This nanobody is designed against a flavodoxin-like domain-containing protein from Actinomycetes. All structures and effects on binding are computer predictions, not measurements.

Target: MDRPDPAPDQARDRGPGARALVAHESMFGNTRLVADAVARGLERAGVSTDVVDVAEAGAVGPTVPDYDVLVVGAPTHAFSLSRASSRAQAIEQGAPLDHEERGMREWLAEVPEPPPGAHHAATFDTRVTKVRHLPGSAAVKAARILRRHHYLVEDAPRSFYVEDLQGPLVAGEVHRAEEWGAELGAAQVARGRSPRA

Starting binder: QVQLQESGGGLVQAGGSLRLSCAASGIIISEHYMAWYRQTPGKQRERIAIITTKGRTQYVDSVKGRFTISRDDAKNTMYLQMNSLIPEDTAVYYCNLRLYIDGDLVKFWGRGTQVTVSS

Here is the predicted structure of the unmutated complex.
């Protein structure tokens, strides 16, 4: 008769669990909604998660390497991460003025290189549905930047779609973002099952 | 070459008003975002007001309701009307013009004008 697998390591408290940071840029609120959903998915998988808007003063890099997983998300501007000029164009269309100078591109340039060891990251973006067949996105650009900073970006960059520049998100995208967050969390938990003493 | 010159600073009693001006040459200000910054000794320069090409404005909380940014396109001049001044408003005030070169923000600055608010 087969025994059920014992789960002594899974039943035992191993101290603080894995931690994730979800950093986002959002001009019209849609990328923030995706970031929040990803964070709910990570939490559901057992990964304690902080969410930060990169436009906020002091939401800065010295603590980023302290996280086990870094997830970054931004809207796609001209098939890439925003620049000050494209954020200014969004501001003329009603986006908040306080987002002009600082987006994900600027924030990523300020993130320190992580210390030695594996530091995992994943990237997502929001994109208008009508360009979904075209190459290039904010998530692809962010993944390239993170790899140059020596993060392990093994999950494919992920796009979440909006109906128009200002939204709304396509139906089902919030749920899809939450499920993706849970997948990222499960992968991290699997990697972290053998904590140091 | 772009030049920005502030004027209108000085000493004023608390509760008083001042109007700062920023005259621009070498550029048409109505085509650019412009801002007012201020700096107290030992602190970083702080953006306190901004105006877009379409005239949208934004202020930091400490000056909302008391300060008004505006511009006169015919005179190529930006203004800051400062009312209900308090000693905490004492600073050097800088005019700022914003350009985008290759997508990146480049800031041009005036020389600054001192505002001193006495109690």
């Amino acid at each position: 008769m087969d025994r059920p697998d014992p789960a002594p390591d899974q039943a035992r408290d191993r101290g603080p669990g894995a931690r994730a940071l979800v950093a986002h840029e959002s001009m019209f609120g849609n990328t923030r909604l995706v970031a929040d959903a990803v964070a709910r998915g990570l939490e559901r998988a057992g990964v304690s998660t902080d969410v930060v808007d990169v436009a906020e003063a002091g939401a800065v890099g010295p603590t980023v390497p302290d996280y086990d997983v870094l997830v970054v998300g931004a809207p796609t501007h001209a098939f890439s991460l925003s620049r000050a000029s494209s954020r200014a164009q969004a501001i003329e269309q009603g986006a908040p003025l306080d987002h002009e100078e600082r987006g994900m591109r600027e924030w990523l340039a300020e993130v320190p290189e992580p210390p030695p060891g594996a530091h995992h990251a994943a990237t997502f973006d929001t994109r208008v549905t009508k360009v979904r067949h075209l190459p290039g996105s904010a998530a692809v650009k962010a993944a390239r930047i993170l790899r140059r900073h020596h993060y392990l970006v093994e999950d494919a960059p992920r796009s979440f779609y909006v109906e128009d520049l200002q939204g709304p998100l396509v139906a089902g995208e919030v749920h899809r973002a939450e499920e993706w967050g849970a997948e990222l969390g499960a992968a991290q938990v699997a990697r972290g099952r053998s904590p140091r003493a | 070459q772009v030049q920005l010159q502030e004027s209108g600073g000085g000493l004023v009693q608390a509760g008083g008003s001042l109007r700062l001006s920023c005259a621009a040459s070498g550029i048409i200000i109505s085509e650019h975002y412009m801002a007012w910054y201020r700096q107290t000794p030992g602190k970083q320069r702080e953006r306190i007001a901004i105006i877009t090409t379409k005239g949208r404005t934004q202020y930091v909380d400490s000056v909302k309701g008391r300060f008004t940014i505006s511009r006169d396109d015919a005179k190529n001049t930006m203004y800051l009307q400062m009312n209900s001044l308090i000693p905490e408003d004492t600073a050097v005030y800088y005019c700022n013009l914003r350009l985008y070169i290759d997508g990146d923000l480049v800031k041009f600055w005036g020389r600054g004008t001192q505002v001193t608010v006495s109690s």

Numbering is sequential along each chain, not antibody-style. The binder's CDR1 and CDR2 loops rest against the target's helical Ala88, Ile91 and Glu92 and its loop residue Leu97. CDR3 lies along target Arg83, Ala84 and Ser85, while binder Arg47, Arg98 and Lys107 meet the acidic loop pair Glu100 and Glu101. Each mutant is made from, and compared with, the best design so far: the incumbent.

## Mutant 1

Problem: Is binding predicted to be better with R56F?

Solution: No, worse. In CDR2, Arg56 hydrogen-bonds to the backbone of target Ile91 and Ala95 and lies against Leu97. Phenylalanine touches Ile91 and Glu92 but cannot donate those bonds, which probably matters.

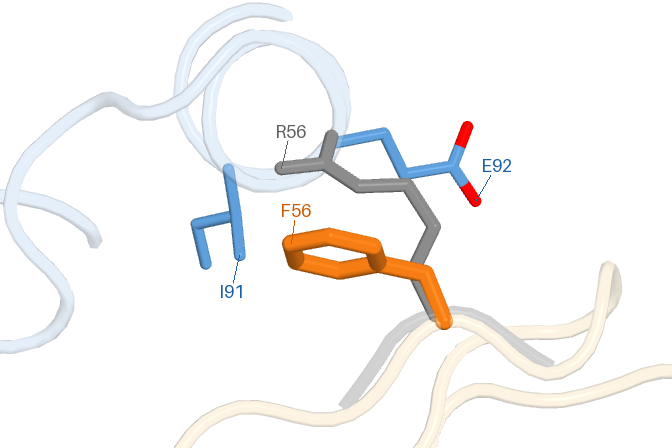
R56F by Ile91 and Glu92, the old binder overlaid on the new pose, with the old side chain gray, the new orange and target residues blue. These views use one predicted model apiece and draw its polar contacts as dashes; some don't hold up in repeat predictions, and the text doesn't count them.

## Mutant 2

Problem: Determine whether modelled binding rises after R98Y/Y100N.

Solution: No, it falls sharply, leaving no reliable pose. In CDR3, Arg98 forms salt bridges with target Glu100 and Glu101, while Tyr100 covers target Ala84, Ser85 and Ala88 and hydrogen-bonds to Glu100. Losing either the charge or that coverage could be responsible.

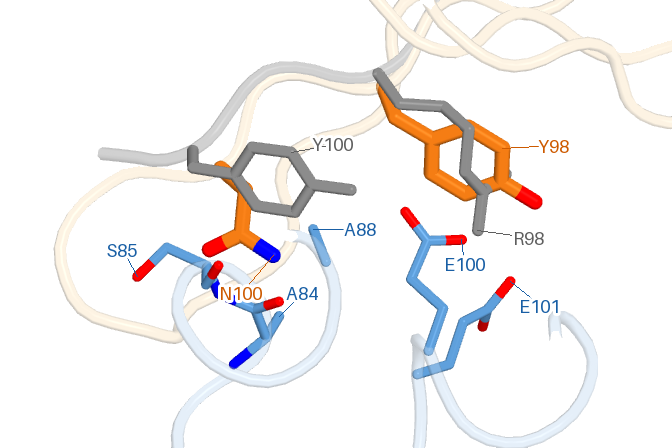
R98Y/Y100N overlaid on the earlier pose, by target Ala84, Ser85, Ala88, Glu100 and Glu101.

## Mutant 3

Problem: Does G103A favour or disfavour predicted binding?

Solution: It strongly disfavours it, and the binder's placement becomes uncertain. CDR3's Gly103 bonds backbone to backbone with target Ala84 and Ser85. That close approach may need glycine's small size or flexibility.

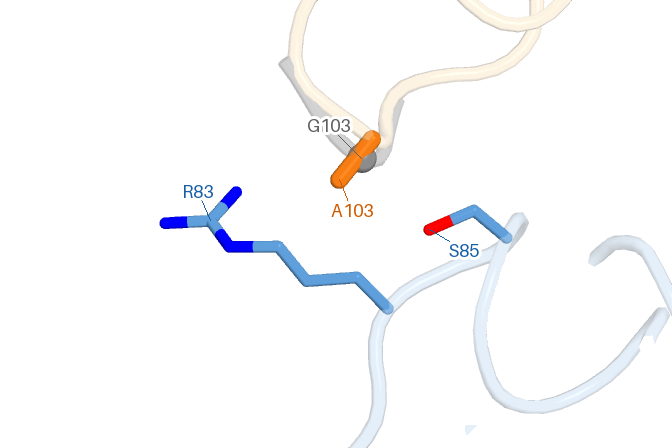
G103A by target Arg83 and Ser85.

## Mutant 4

Problem: Is R98L expected to bind more strongly than the incumbent?

Solution: No, far more weakly, with no dependable pose. Leucine cannot replace the salt bridges to target Glu100 and Glu101. This lone substitution suggests that the acidic pair needs a positive partner here.

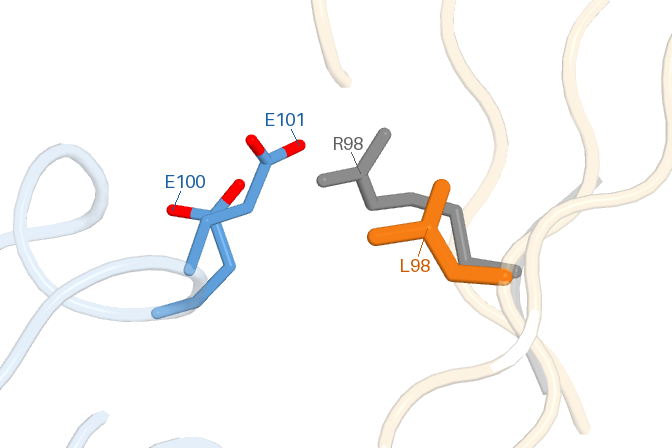
R98L by target Glu100 and Glu101.

## Mutant 5

Problem: Is binding predicted to be better with T57I/Q58G?

Solution: Yes, better, and this becomes the incumbent. In CDR2, position 57 only grazes target Leu97 before and after, and glycine gives up most of Gln58's contact with it. Binder Thr53 gains a backbone hydrogen bond to target Glu92. The loop may settle more favourably, but neither substitution can be credited alone.

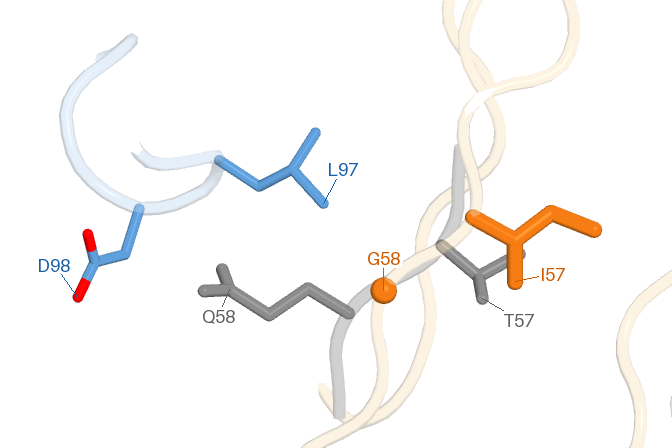
T57I/Q58G by target Leu97 and Asp98.

## Mutant 6

Problem: Determine whether modelled binding rises after Y100V/K107N.

Solution: No, it falls steeply, and no convincing pose emerges. Valine lacks Tyr100's reach and hydroxyl, while asparagine cannot keep the salt bridge from CDR3's Lys107 to target Glu101. Either loss may contribute.

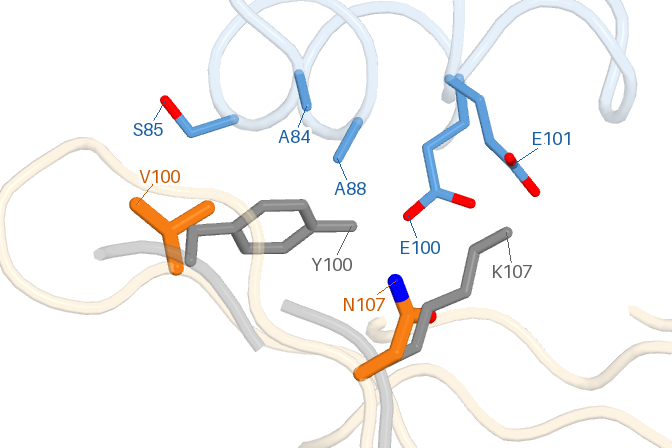
Y100V/K107N overlaid on the earlier pose, by target Ala84, Ser85, Ala88, Glu100 and Glu101.

## Mutant 7

Problem: Does Y33I favour or disfavour predicted binding?

Solution: It favours it, and is carried forward. CDR1's Tyr33 touches target Ala88, Ile91 and Glu92, hydrogen-bonding to Glu92 and the Ala88 backbone. Isoleucine keeps only the nonpolar Ala88 contact, while binder Thr53 now packs against target Glu92, and Tyr100 against target Glu100. Tyr33's hydrogen bonds may not repay the cost of taking its hydroxyl out of water.

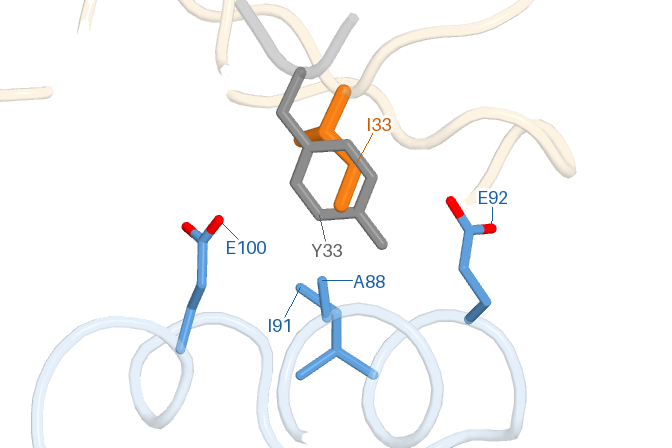
Y33I by target Ala88, Ile91, Glu92 and Glu100.

## Mutant 8

Problem: Is Y100N/K107R expected to bind more strongly than the incumbent?

Solution: No, far more weakly, with no trustworthy pose. Arginine retains the charge that Lys107 offers target Glu101, so suspicion falls on losing Tyr100's ring against the helix, though the effects are not separated.

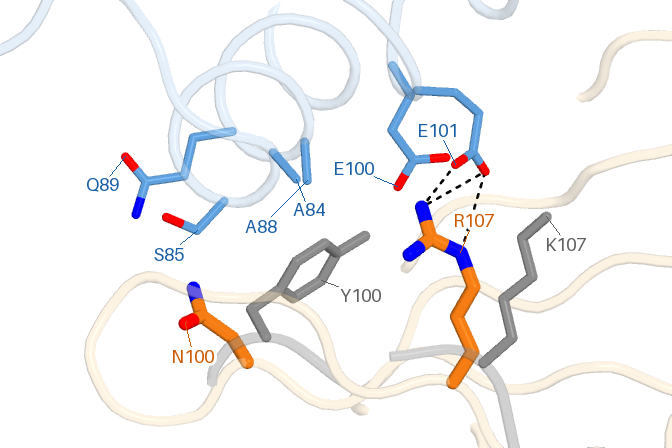
Y100N/K107R by target Ala84, Ser85, Ala88, Gln89, Glu100 and Glu101.

## Mutant 9

Problem: Is binding predicted to be better with I33F/L99R?

Solution: Yes, better, making this the incumbent. Phe33 keeps target Ala88 and regains Ile91 and Glu92 without a hydroxyl, although binder Thr53 stops packing against Glu92. CDR3 position 99 has no lasting target contact as leucine or arginine. The ring is a plausible cause, but an indirect contribution from Arg99 remains possible.

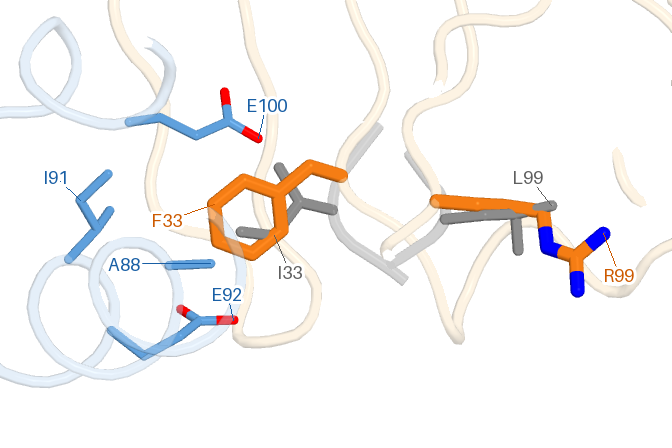
I33F/L99R by target Ala88, Ile91, Glu92 and Glu100.

## Mutant 10

Problem: Determine whether modelled binding rises after T52K.

Solution: No, it falls sharply. CDR2's Thr52 now nestles against target Glu92 and hydrogen-bonds to it. Lysine instead bonds to the Ile91 backbone and touches Ile91, Glu92 and Leu97. Binder Arg56 trades its bonds to the Ile91 and Ala95 backbone for one to Glu92's, suggesting that the longer side chain displaces it.

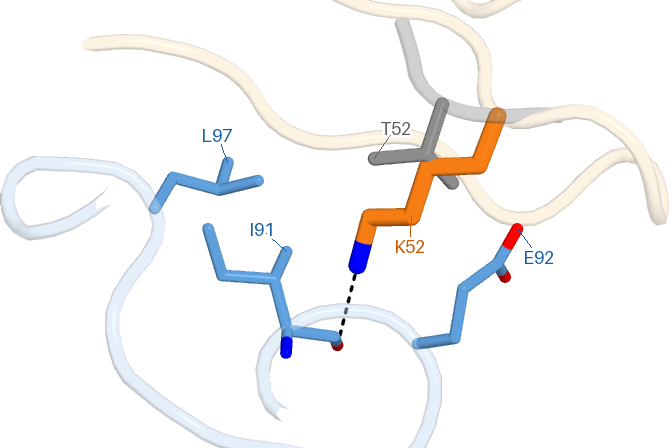
T52K by target Ile91, Glu92 and Leu97.

## Mutant 11

Problem: Does T52A/Y100P favour or disfavour predicted binding?

Solution: It strongly disfavours it. Ala52 loses the hydrogen bond to target Glu92, and Pro100 retains only target Ser85 of tyrosine's partners. Binder Asp104 also loses its salt bridge to target Arg83. Both substitutions remove contacts, so the blame cannot be apportioned.

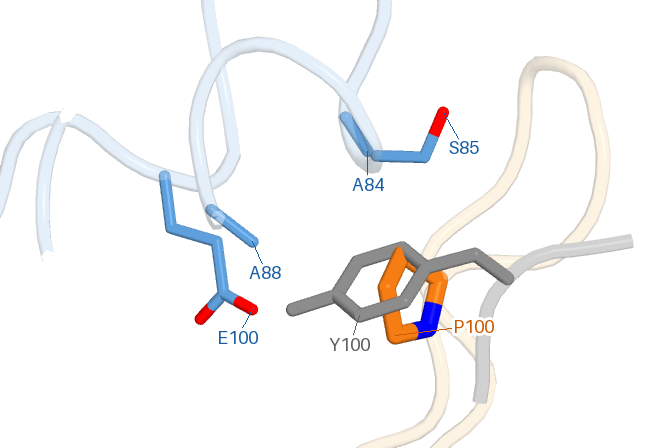
Y100P by target Ala84, Ser85, Ala88 and Glu100.

## Mutant 12

Problem: Is F33Y/D102W expected to bind more strongly than the incumbent?

Solution: No, more weakly. Tyr33 recovers its hydrogen bonds to target Ala88 and Glu92 but leaves Ile91, and binder Lys54 loses its backbone bond to Glu92. CDR3 position 102 only brushes target Arg83 either way. This fits an unhelpful hydroxyl at 33, though tryptophan may also cost something.

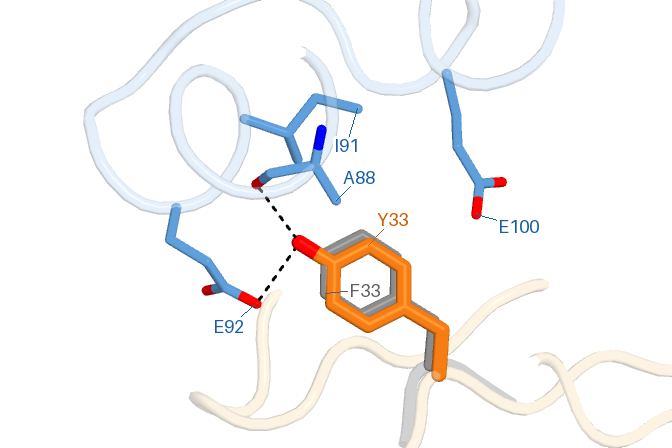
F33Y by target Ala88, Ile91, Glu92 and Glu100.

## Mutant 13

Problem: Is binding predicted to be better with T52W?

Solution: No, much worse. Tryptophan touches target Ile91, Glu92 and Leu97 but forfeits threonine's hydrogen bond. Its binder neighbours suffer too: Phe33 leaves Ile91, Ile50 leaves Leu97, and Thr53 loses its backbone bond to Glu92. The site seems to suit a small hydrogen-bonding residue.

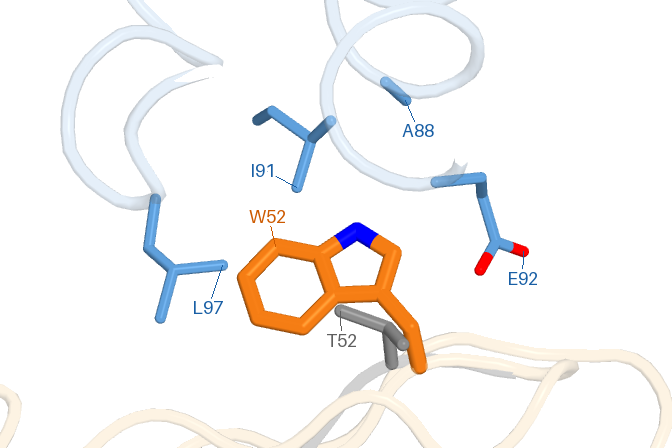
T52W by target Ala88, Ile91, Glu92 and Leu97.

## Mutant 14

Problem: Determine whether modelled binding rises after K54Y/G103T.

Solution: No, it falls steeply. In CDR2, Tyr54 preserves lysine's contacts with target Glu92. Thr103 presses against target Arg83 and keeps the backbone bond to Ser85 but not Ala84, while the binder's Asp104 loses its salt bridge to Arg83. Given G103A, replacing glycine is the likelier cause.

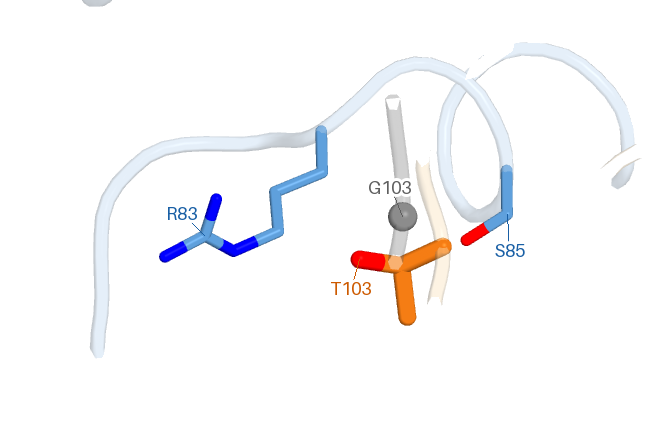
G103T by target Arg83 and Ser85.

## Mutant 15

Problem: Does R98K/Y100F favour or disfavour predicted binding?

Solution: It disfavours it. Lys98 keeps the salt bridges to target Glu100 and Glu101. Phe100 still covers target Ala84, Ser85 and Ala88 but loses its packing and hydrogen bond with Glu100. The missing hydroxyl may matter, as may arginine's broader charged group.

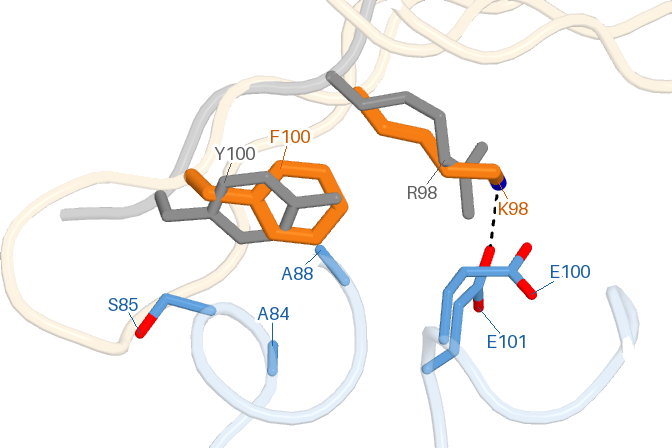
R98K/Y100F by target Ala84, Ser85, Ala88, Glu100 and Glu101.

## Mutant 16

Problem: Is Y100W/L105F expected to bind more strongly than the incumbent?

Solution: No, far more weakly. Trp100 retains only target Ser85, and CDR3 position 105 shifts from target Glu101 to Ala84. The larger rings may disturb the loop's fit, individually or together.

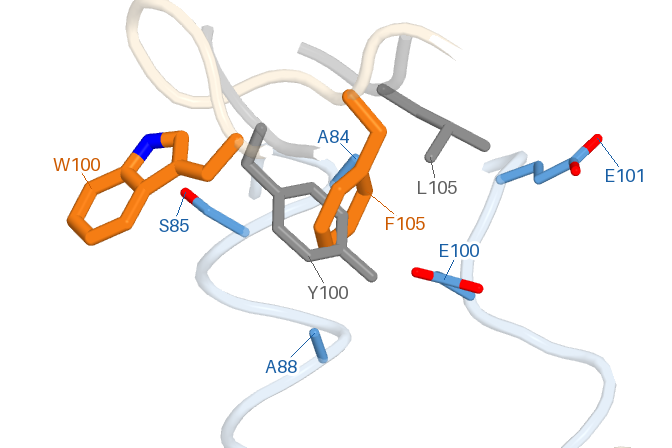
Y100W/L105F by target Ala84, Ser85, Ala88, Glu100 and Glu101.

## The resulting design

The best design is mutant 9, carrying Y33F/T57I/Q58G/L99R overall. Its interface is modelled with confidence, and its predicted binding is far better than the starting binder's.

Final binder: QVQLQESGGGLVQAGGSLRLSCAASGIIISEHFMAWYRQTPGKQRERIAIITTKGRIGYVDSVKGRFTISRDDAKNTMYLQMNSLIPEDTAVYYCNLRRYIDGDLVKFWGRGTQVTVSS

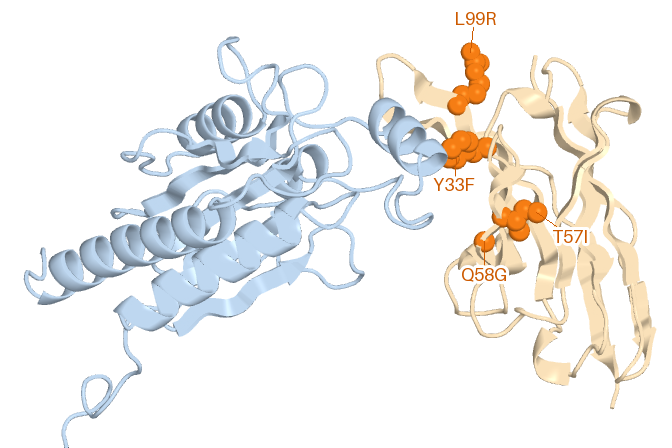
The final complex, target pale blue and binder pale orange, with side chains that differ from the start as orange spheres.

## What the target wants

Against the target's Ala88, Ile91 and Glu92, the predictions favour a nonpolar residue at binder position 33, with phenylalanine in the best design. In CDR2, they favour a small Thr52 bonding to target Glu92 and Arg56 reaching the target backbone, along with the Ile57/Gly58 pair.

In CDR3, they favour Arg98 facing target Glu100 and Glu101, and Gly103 for backbone pairing with target Ala84 and Ser85. Tyr100 links the helix to target Glu100, and every mutant replacing it fares worse, though each carries another substitution. Binder Arg47, Asp104 and Lys107 supply further salt bridges whose individual worth is untested.

The predictions argue against bulk at binder position 52, a side chain at 103, removing the charge at 98 and restoring the hydroxyl at 33.